Designing an antibody against ribosomal protein uL29

A lone phenylalanine stands out on this face of uL29, a bacterial protein of the large ribosomal subunit. It is the only aromatic residue in a site rich in arginine and lysine, made of two helical stretches and the loop between them. The binder is an antibody Fv, a paired heavy-chain and light-chain variable domain. Every structure and binding change described here is a computational prediction, not an experimental observation.

Target: MTNMEDVRKKSEAELTSMVEEGRKTIREERFKDKFSRKASTIRKAKTDTARALTELTARRRNPDTK

Starting design: VH: DVQLKQSGSSLVQPSQSLSVTCTVSGFSLTSYSVHWVRQSPGKGLEWLGVILPNGSTAYNAAFISRLSITKDNSKSQVFFKMNSLQARDTAIYYCAREDDLGSVSSKIDYWGQGTSVTVSS VL: DIQVTQTPSSLSASLGGKVTITCKTSQDVDKDLAWYQHKPGKGPRLLIHYASTLQPGIPSRFSGSGSGRDYSFSISNLEPEDIATYYCLQLWPSVTFGGGTKLEIK

The predicted pose of the binder on its target:
């Protein structure tokens, strides 16, 4: 909830970095063995990535908001 | 644009090794995972393994003892090696790209042309 | 790992008709399931990802639905080029194909 307010304050470069780090986290965690894999880490990364993508998409459709 | 081109078909004798090279273009191996899948007569599609952008690998447990996936990022090449082939390993082997850039979910979207491998009995 | 049960293993249907294929997973996969078409001599073709999202360039007569452990794939208005074997692919937490469904058109 509050993370979306913080996401809207970030630069395009920061949002792009969030997406890249989120994808990296999901990718690397997913193929860990069953006992090493942490569902909470993946859930958080998925949420952070989705929020950053939503904001980047919104800016692309409304470029005046930069 | 995105292409995965595989080395050609092989006839392999039992107990020999299979090597397939997947040369990619239109994307970087430092950004995308590459999977290996085979289609065998009577069994359909079977996932074999993956190599991640950072070079880590994961394998299907049934193949882990005889399967090795490596890559050379600068040459845009992924190398698949499987040892100790038997008749049941006769199949078409594919490399394929995983795309996770558009959403939080991923998809395996682009596939190589396949490498037909026949293991003589 | 996750078991994926795809049914039926084969089916026969008429041109213009509709078919439905199902995949059940041994645990909740949160819609991380895709559907593929595979024809002899060609690589698999992605039709649907994230359970219901149609891949660009795929006709809308292909559809998918489901959540949790139960997923469905349908083809309406069957055409001759739809003769193929169809697979679901479960992508999270492991990677597993369903057993496949061979579609014939009578």
């Amino acid at each position: 909830m509050t993370n979306m307010e913080d996401v809207r304050k970030k630069s395009e470069a920061e949002l792009t970095s969030m997406v890249e780090e989120g994808r990296k986290t999901i990718r690397e965690e997913r193929f860990k063995d069953k006992f090493s894999r942490k569902a909470s880490t993946i859930r958080k990364a998925k949420t952070d990535t989705a929020r950053a993508l939503t904001e980047l998409t919104a800016r692309r459709r409304n470029p005046d908001t930069k | 644009d995105v292409q995965l081109k595989q080395s050609g078909s092989s006839l392999v004798q039992p107990s020999q090794s299979l090597s397939v090279t997947c040369t990619v273009s239109g994307f970087s191996l430092t950004s995308y995972s590459v999977h290996w899948v085979r289609q065998s007569p009577g069994k359909g599609l079977e996932w074999l393994g993956v190599i991640l952008p950072n070079g880590s690998t994961a394998y299907n447990a049934a193949f882990i003892s005889r399967l090795s996936i490596t890559k050379d990022n600068s040459k845009s090449q992924v190398f698949f090696k499987m040892n100790s082939l038997q008749a049941r390993d006769t199949a078409i082997y594919y490399c394929a790209r995983e795309d996770d850039l558009g959403s939080v979910s991923s998809k395996i979207d682009y596939w190589g042309q396949g490498t037909s491998v026949t293991v003589s009995s | 790992d996750i078991q994926v049960t795809q049914t039926p293993s084969s089916l026969s249907a008429s041109l213009g008709g509709k078919v439905t294929i199902t995949c059940k997973t041994s645990q909740d996969v949160d819609k991380d399931l895709a559907w593929y078409q595979h024809k002899p001599g060609k690589g698999p073709r992605l039709l649907i990802h994230y359970a219901s999202t149609l891949q660009p360039g795929i006709p809308s007569r292909f559809s998918g639905s489901g959540s949790g452990r139960d997923y469905s794939f349908s083809i309406s208005n069957l055409e001759p080029e739809d003769i193929a074997t169809y697979y679901c692919l479960q992508l999270w937490p492991s990677v597993t194909f369903g057993g496949g469904t061979k579609l014939e058109i009578k």

Residues are numbered sequentially along each chain, not by an antibody numbering scheme. Each variant is built on and compared with the reference, meaning the best design so far. At first that is the starting design, which the model cannot place on the target with confidence.

1. Heavy-chain L52W puts a large, flat ring into CDR-H2, replacing a leucine that has no reliable contacts to report. The modelled interface deteriorates, and the change is dropped. The variant has no trustworthy pose either, so there are no contacts to explain the result.

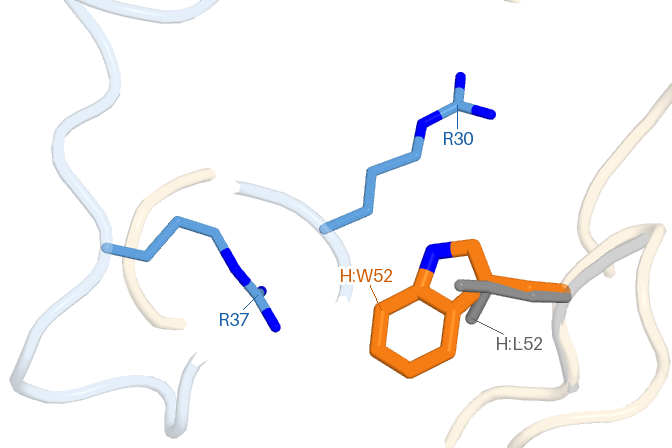
Heavy-chain L52W near target R30 and R37, with the old binder laid onto the new pose; close-ups show the old side chain in gray, the new one in orange and target residues in blue. These views use one predicted model apiece and draw its polar contacts as dashes; the text follows the consensus of the predictions, so the two can differ.

2. Light-chain L91I moves the branch point of a CDR-L3 leucine whose partners are unknown. The modelled interface is about as good as before, so leucine stays. I91 hydrogen-bonds to target R30 through its backbone, a contact that needs no particular side chain and brings no clear advantage here.

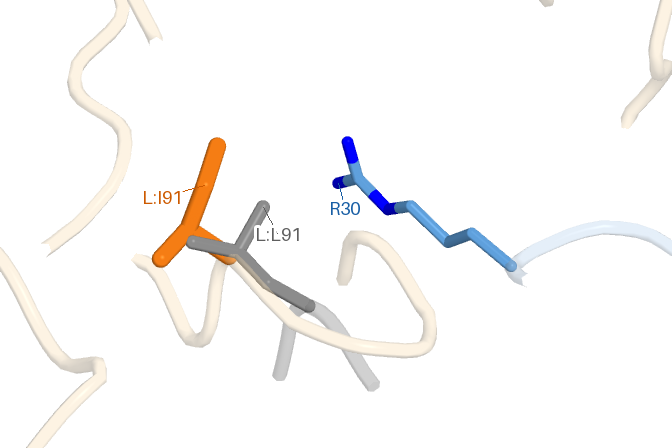
Light-chain L91I with target R30.

3. Heavy-chain D100Y trades a CDR-H3 aspartate, also without established contacts, for tyrosine. This makes the modelled interface worse, and aspartate is kept. The pose remains uncertain, though giving up a negative charge could be costly against such a basic surface.

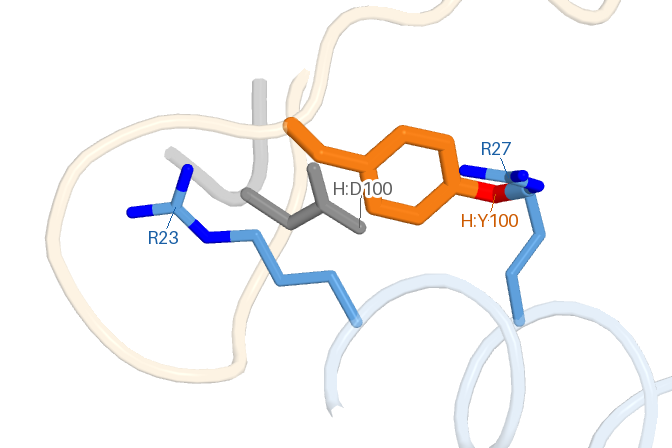
Heavy-chain D100Y with target R23 and R27.

4. Heavy-chain L101D adds a negative charge next door, in place of a leucine with no known partner. The modelled interface deteriorates, leaving the reference as it was. No dependable pose shows why, but adding an acid is evidently no guarantee of progress against a basic target.

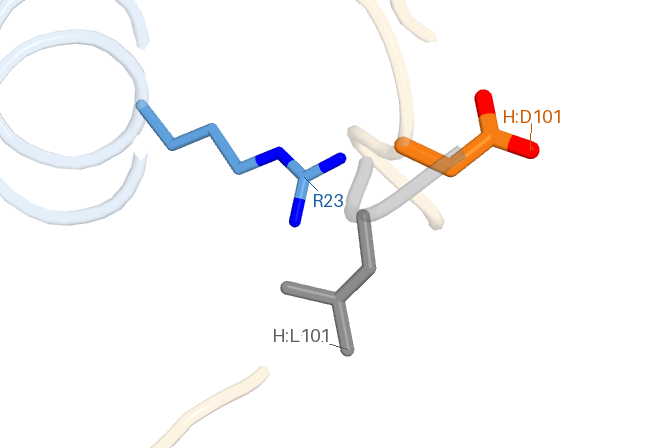
Heavy-chain L101D with target R23.

5. Heavy-chain H35W and light-chain V95L enlarge one residue in CDR-H1 and one in CDR-L3, neither of which has assignable contacts yet. The pair yields a poorer modelled interface and is discarded. The binder still lacks a convincing placement, and either change, or both, could be responsible.

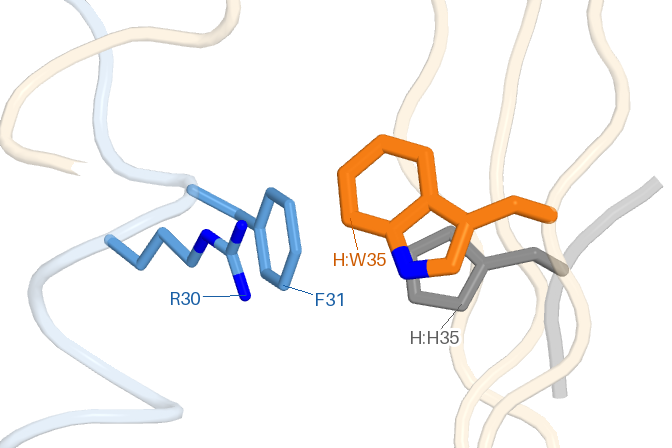
Heavy-chain H35W with target R30 and F31.

6. Light-chain P93N replaces a CDR-L3 proline, again with no defined contacts, by asparagine. The modelled interface improves greatly, and this variant becomes the reference. The binder now has a credible pose, with N93 lying against target R30 and R37. Proline restricts the backbone and lacks an amide hydrogen, so removing it may let the loop adopt a shape that fits the target.

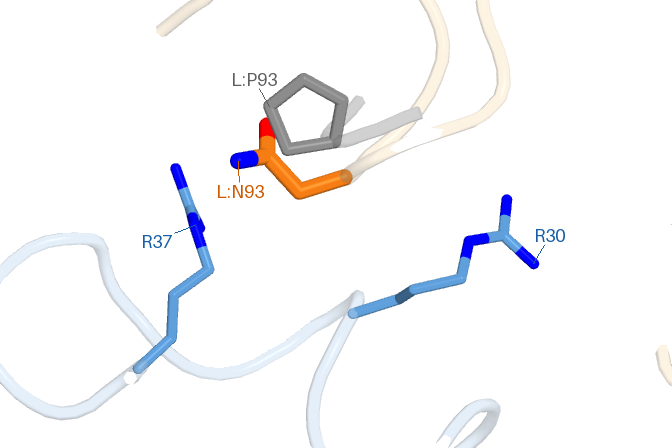
Light-chain P93N with target R30 and R37.

7. Heavy-chain L101E changes a leucine that now rests against target R23 and hydrogen-bonds to it through the backbone. The modelled interface holds steady, and the change is not retained. E101 only grazes R23 and forms no salt bridge, while heavy-chain D100 comes to lie against that arginine. The neighbor may make up for what is lost.

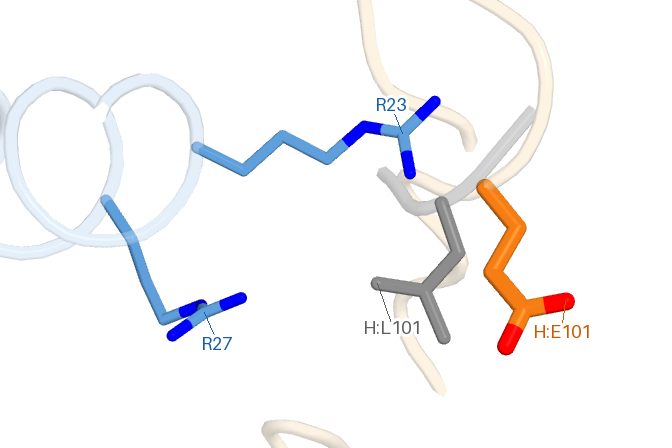
Heavy-chain L101E with target R23 and R27.

8. Heavy-chain L101R and light-chain S94M arrive together. The leucine has those same contacts with target R23, and the CDR-L3 serine shares a backbone-to-backbone hydrogen bond with target R30. The modelled interface improves, so both changes enter the reference. M94 keeps the backbone bond and adds packing against target F31, while light-chain D30 gains a salt bridge and a backbone hydrogen bond to target K46. R101 sits close to the like charge of target R27. A flexible, nonpolar methionine against an aromatic ring is a plausible source of the gain, but this variant cannot separate the two changes.

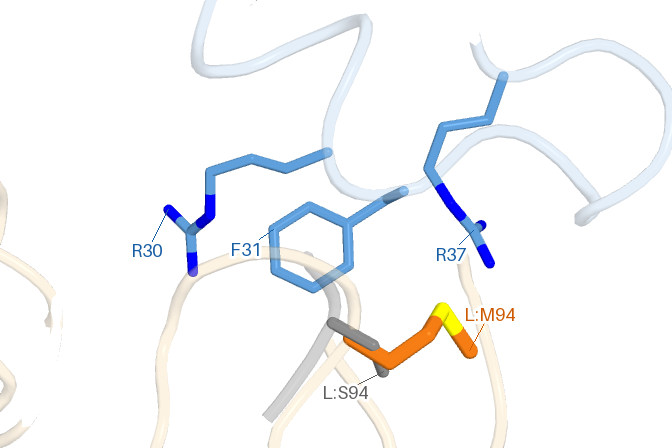
Light-chain S94M with target R30, F31 and R37.

9. Heavy-chain L52P alters a leucine that lies across target R27, E28 and F31. Here the modelled interface deteriorates, and leucine remains. P52 makes only glancing contact with R27 and F31, and heavy-chain W47 and light-chain V95 lose their packing on F31. Light-chain N93 trades its packing on target R30 for a hydrogen bond to that residue's backbone. Since tryptophan also fared poorly, leucine may have the right size and shape to help seat the phenylalanine.

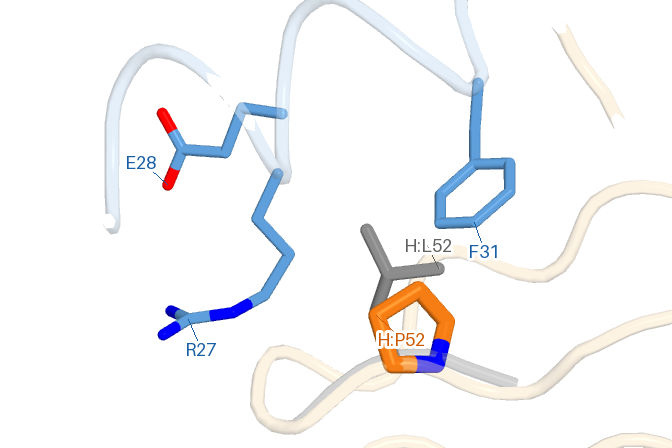
Heavy-chain L52P with target R27, E28 and F31.

10. Heavy-chain S33W and N54D change a CDR-H1 serine that just brushes target R27 and a CDR-H2 asparagine that hydrogen-bonds to target E28. The modelled interface deteriorates sharply, and neither change survives. The model can no longer place the binder reliably. Tryptophan may be too bulky, and aspartate would set a negative charge beside E28, but the blame cannot be assigned to either alone.

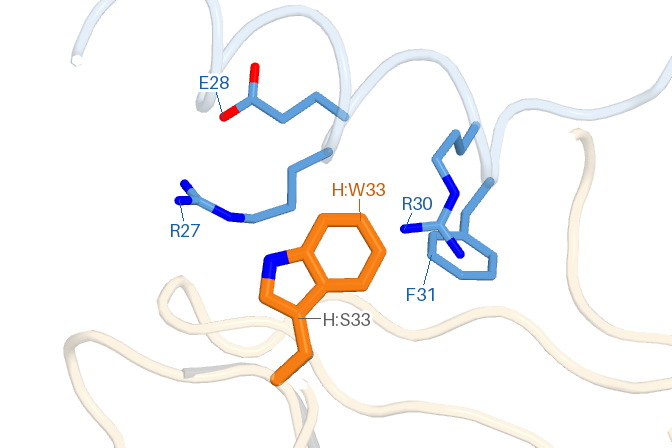
Heavy-chain S33W with target R27, E28, R30 and F31, the variant laid onto the earlier design's pose.

11. Light-chain N93F puts an aromatic ring where asparagine contacts target R30 and R37. The result is a better modelled interface and a new reference. F93 keeps both contacts and also reaches target K38, A39 and I42, while light-chain W92 gains a backbone hydrogen bond to R30. Arginine and lysine have long hydrocarbon stems beneath their charges, and together with alanine and isoleucine these probably offer a good bed for the ring. Like asparagine, phenylalanine is free of proline's backbone constraint, and it covers more surface.

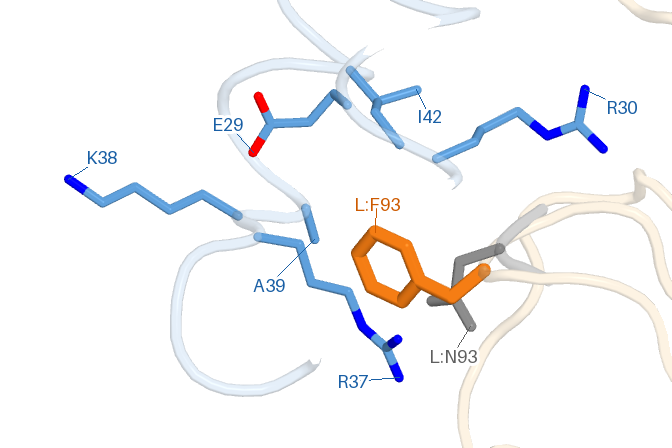
Light-chain N93F with target E29, R30, R37, K38, A39 and I42.

12. Heavy-chain R101N removes a positive charge from beside target R23 and R27, at a residue whose backbone hydrogen-bonds to R23. Little changes in the modelled interface, so arginine stays. N101 hydrogen-bonds to R23, and heavy-chain S106 gains a hydrogen bond to target R30. Relieving the apparent repulsion brings no clear benefit, which suggests that charge at this position matters little in this pose.

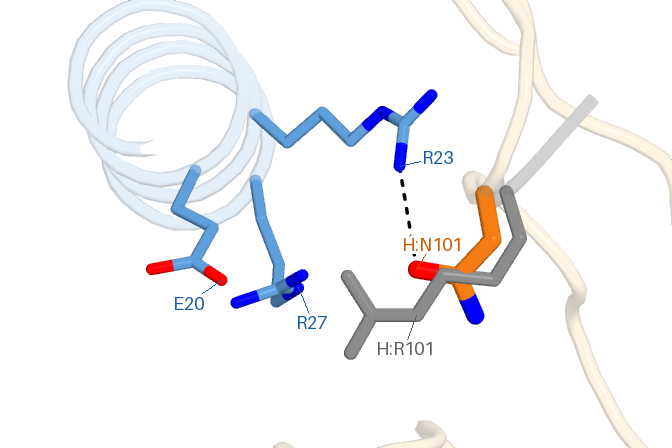
Heavy-chain R101N with target E20, R23 and R27.

13. Heavy-chain P53Y replaces a CDR-H2 proline that sits against target R27. The modelled interface neither improves nor deteriorates appreciably, and proline is retained. Y53 keeps the R27 contact and hydrogen-bonds to target E28, with further gains at target R23 and R30 from other binder residues. However, heavy-chain L52 loses its packing on R27 and E28, so the gains and losses may cancel.

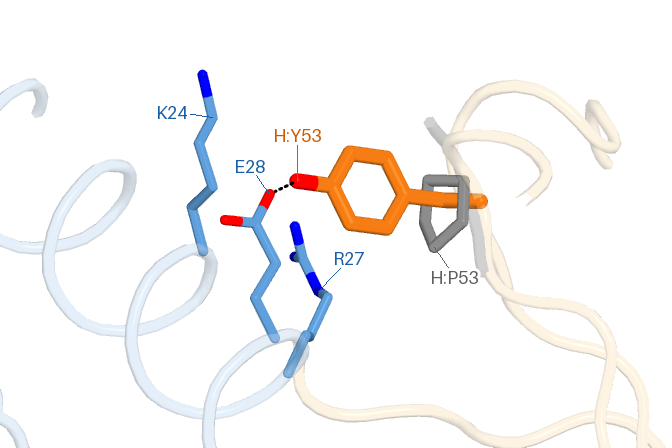
Heavy-chain P53Y with target K24, R27 and E28.

14. Heavy-chain V104T swaps a methyl for a hydroxyl on a CDR-H3 valine that touches target K46, T49 and A50. The modelled interface comes out much the same, and the reference keeps valine. T104 touches the same residues, suggesting that shape matters more here than strict hydrophobicity. Heavy-chain L52 and N54 lose their contacts with target E28, and light-chain D30 loses its salt bridge to K46, all at no evident cost.

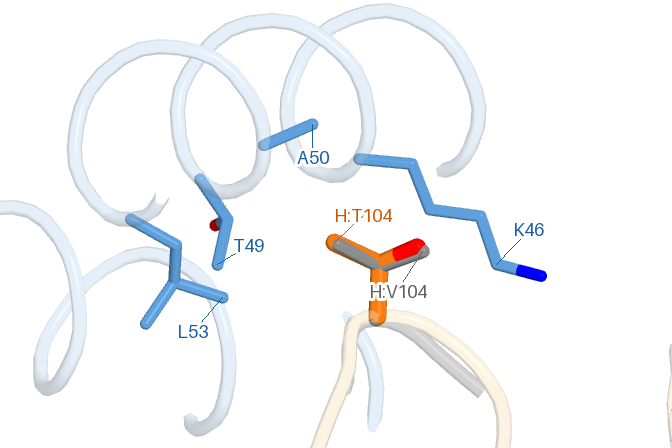
Heavy-chain V104T with target K46, T49, A50 and L53.

15. Heavy-chain L52Y and P53V change both the leucine spanning target R27, E28 and F31 and the proline against R27. The modelled interface deteriorates severely, and the pair is rejected. No reliable pose remains. Tyrosine may crowd the space around F31, in keeping with the other poor substitutions at position 52, but valine's share in the loss is unknown.

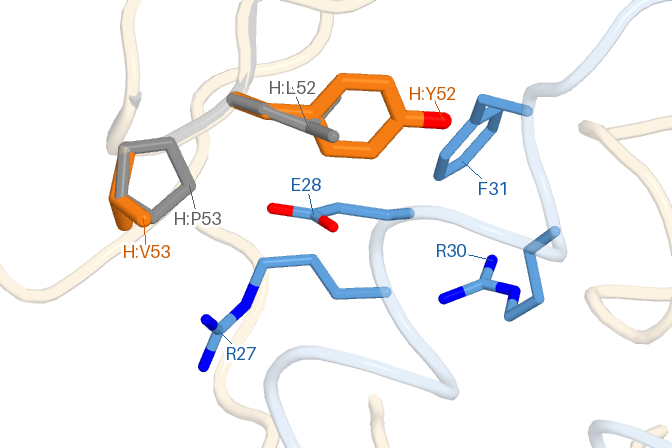
Heavy-chain L52Y and P53V with target R27, E28, R30 and F31, the variant laid onto the earlier design's pose.

The best design overall is variant 11, which differs from the start by heavy-chain L101R and light-chain P93F and S94M. Its modelled interface is far better than that of the starting design, and its pose is predicted with confidence.

Final design: VH: DVQLKQSGSSLVQPSQSLSVTCTVSGFSLTSYSVHWVRQSPGKGLEWLGVILPNGSTAYNAAFISRLSITKDNSKSQVFFKMNSLQARDTAIYYCAREDDRGSVSSKIDYWGQGTSVTVSS VL: DIQVTQTPSSLSASLGGKVTITCKTSQDVDKDLAWYQHKPGKGPRLLIHYASTLQPGIPSRFSGSGSGRDYSFSISNLEPEDIATYYCLQLWFMVTFGGGTKLEIK

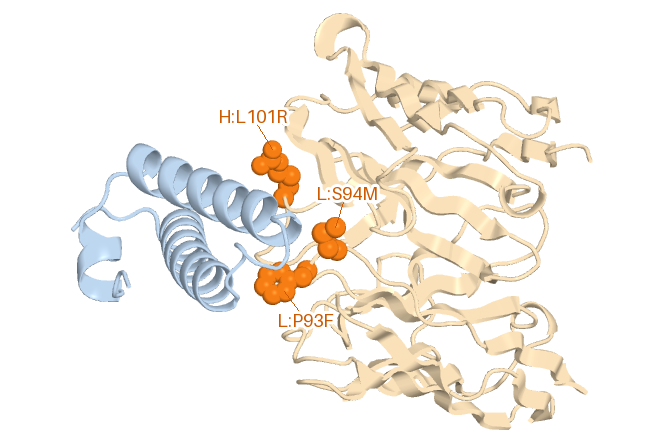
The whole final complex, with the target in pale blue, the binder in pale orange and the side chains that differ from the start as orange spheres.

The predictions favor a binder built around target R30 and F31. The phenylalanine is enclosed by heavy-chain H35, W47, V50, L52 and A58 and light-chain M94 and V95, a mostly nonpolar lining. R30 forms a salt bridge with heavy-chain E98 and hydrogen bonds with the light-chain backbone at L91, W92 and M94. The clearest gains come at light-chain position 93, where phenylalanine is the best residue tried. Together with light-chain W92, it covers the patch around target A39 and I42.

Around this core, the preferred design matches basic target residues with acids: heavy-chain D100 meets R27, light-chain D28 meets R43, and light-chain D30 and D32 meet K46. Most of these pairs are not tested individually, and extra acid at heavy-chain position 101 does not help. That position accepts arginine or asparagine about equally, just as heavy-chain 53 accepts proline or tyrosine and heavy-chain 104 accepts valine or threonine.

The predictions argue against proline at light-chain 93 and against the replacements tried for heavy-chain L52 and D100. They also disfavor heavy-chain S33W with N54D, and heavy-chain H35W with light-chain V95L, although those changes are judged only as pairs. Above all, they favor a snug fit around target F31 and a CDR-L3 that offers its backbone to R30 and aromatic rings to the surface beside it.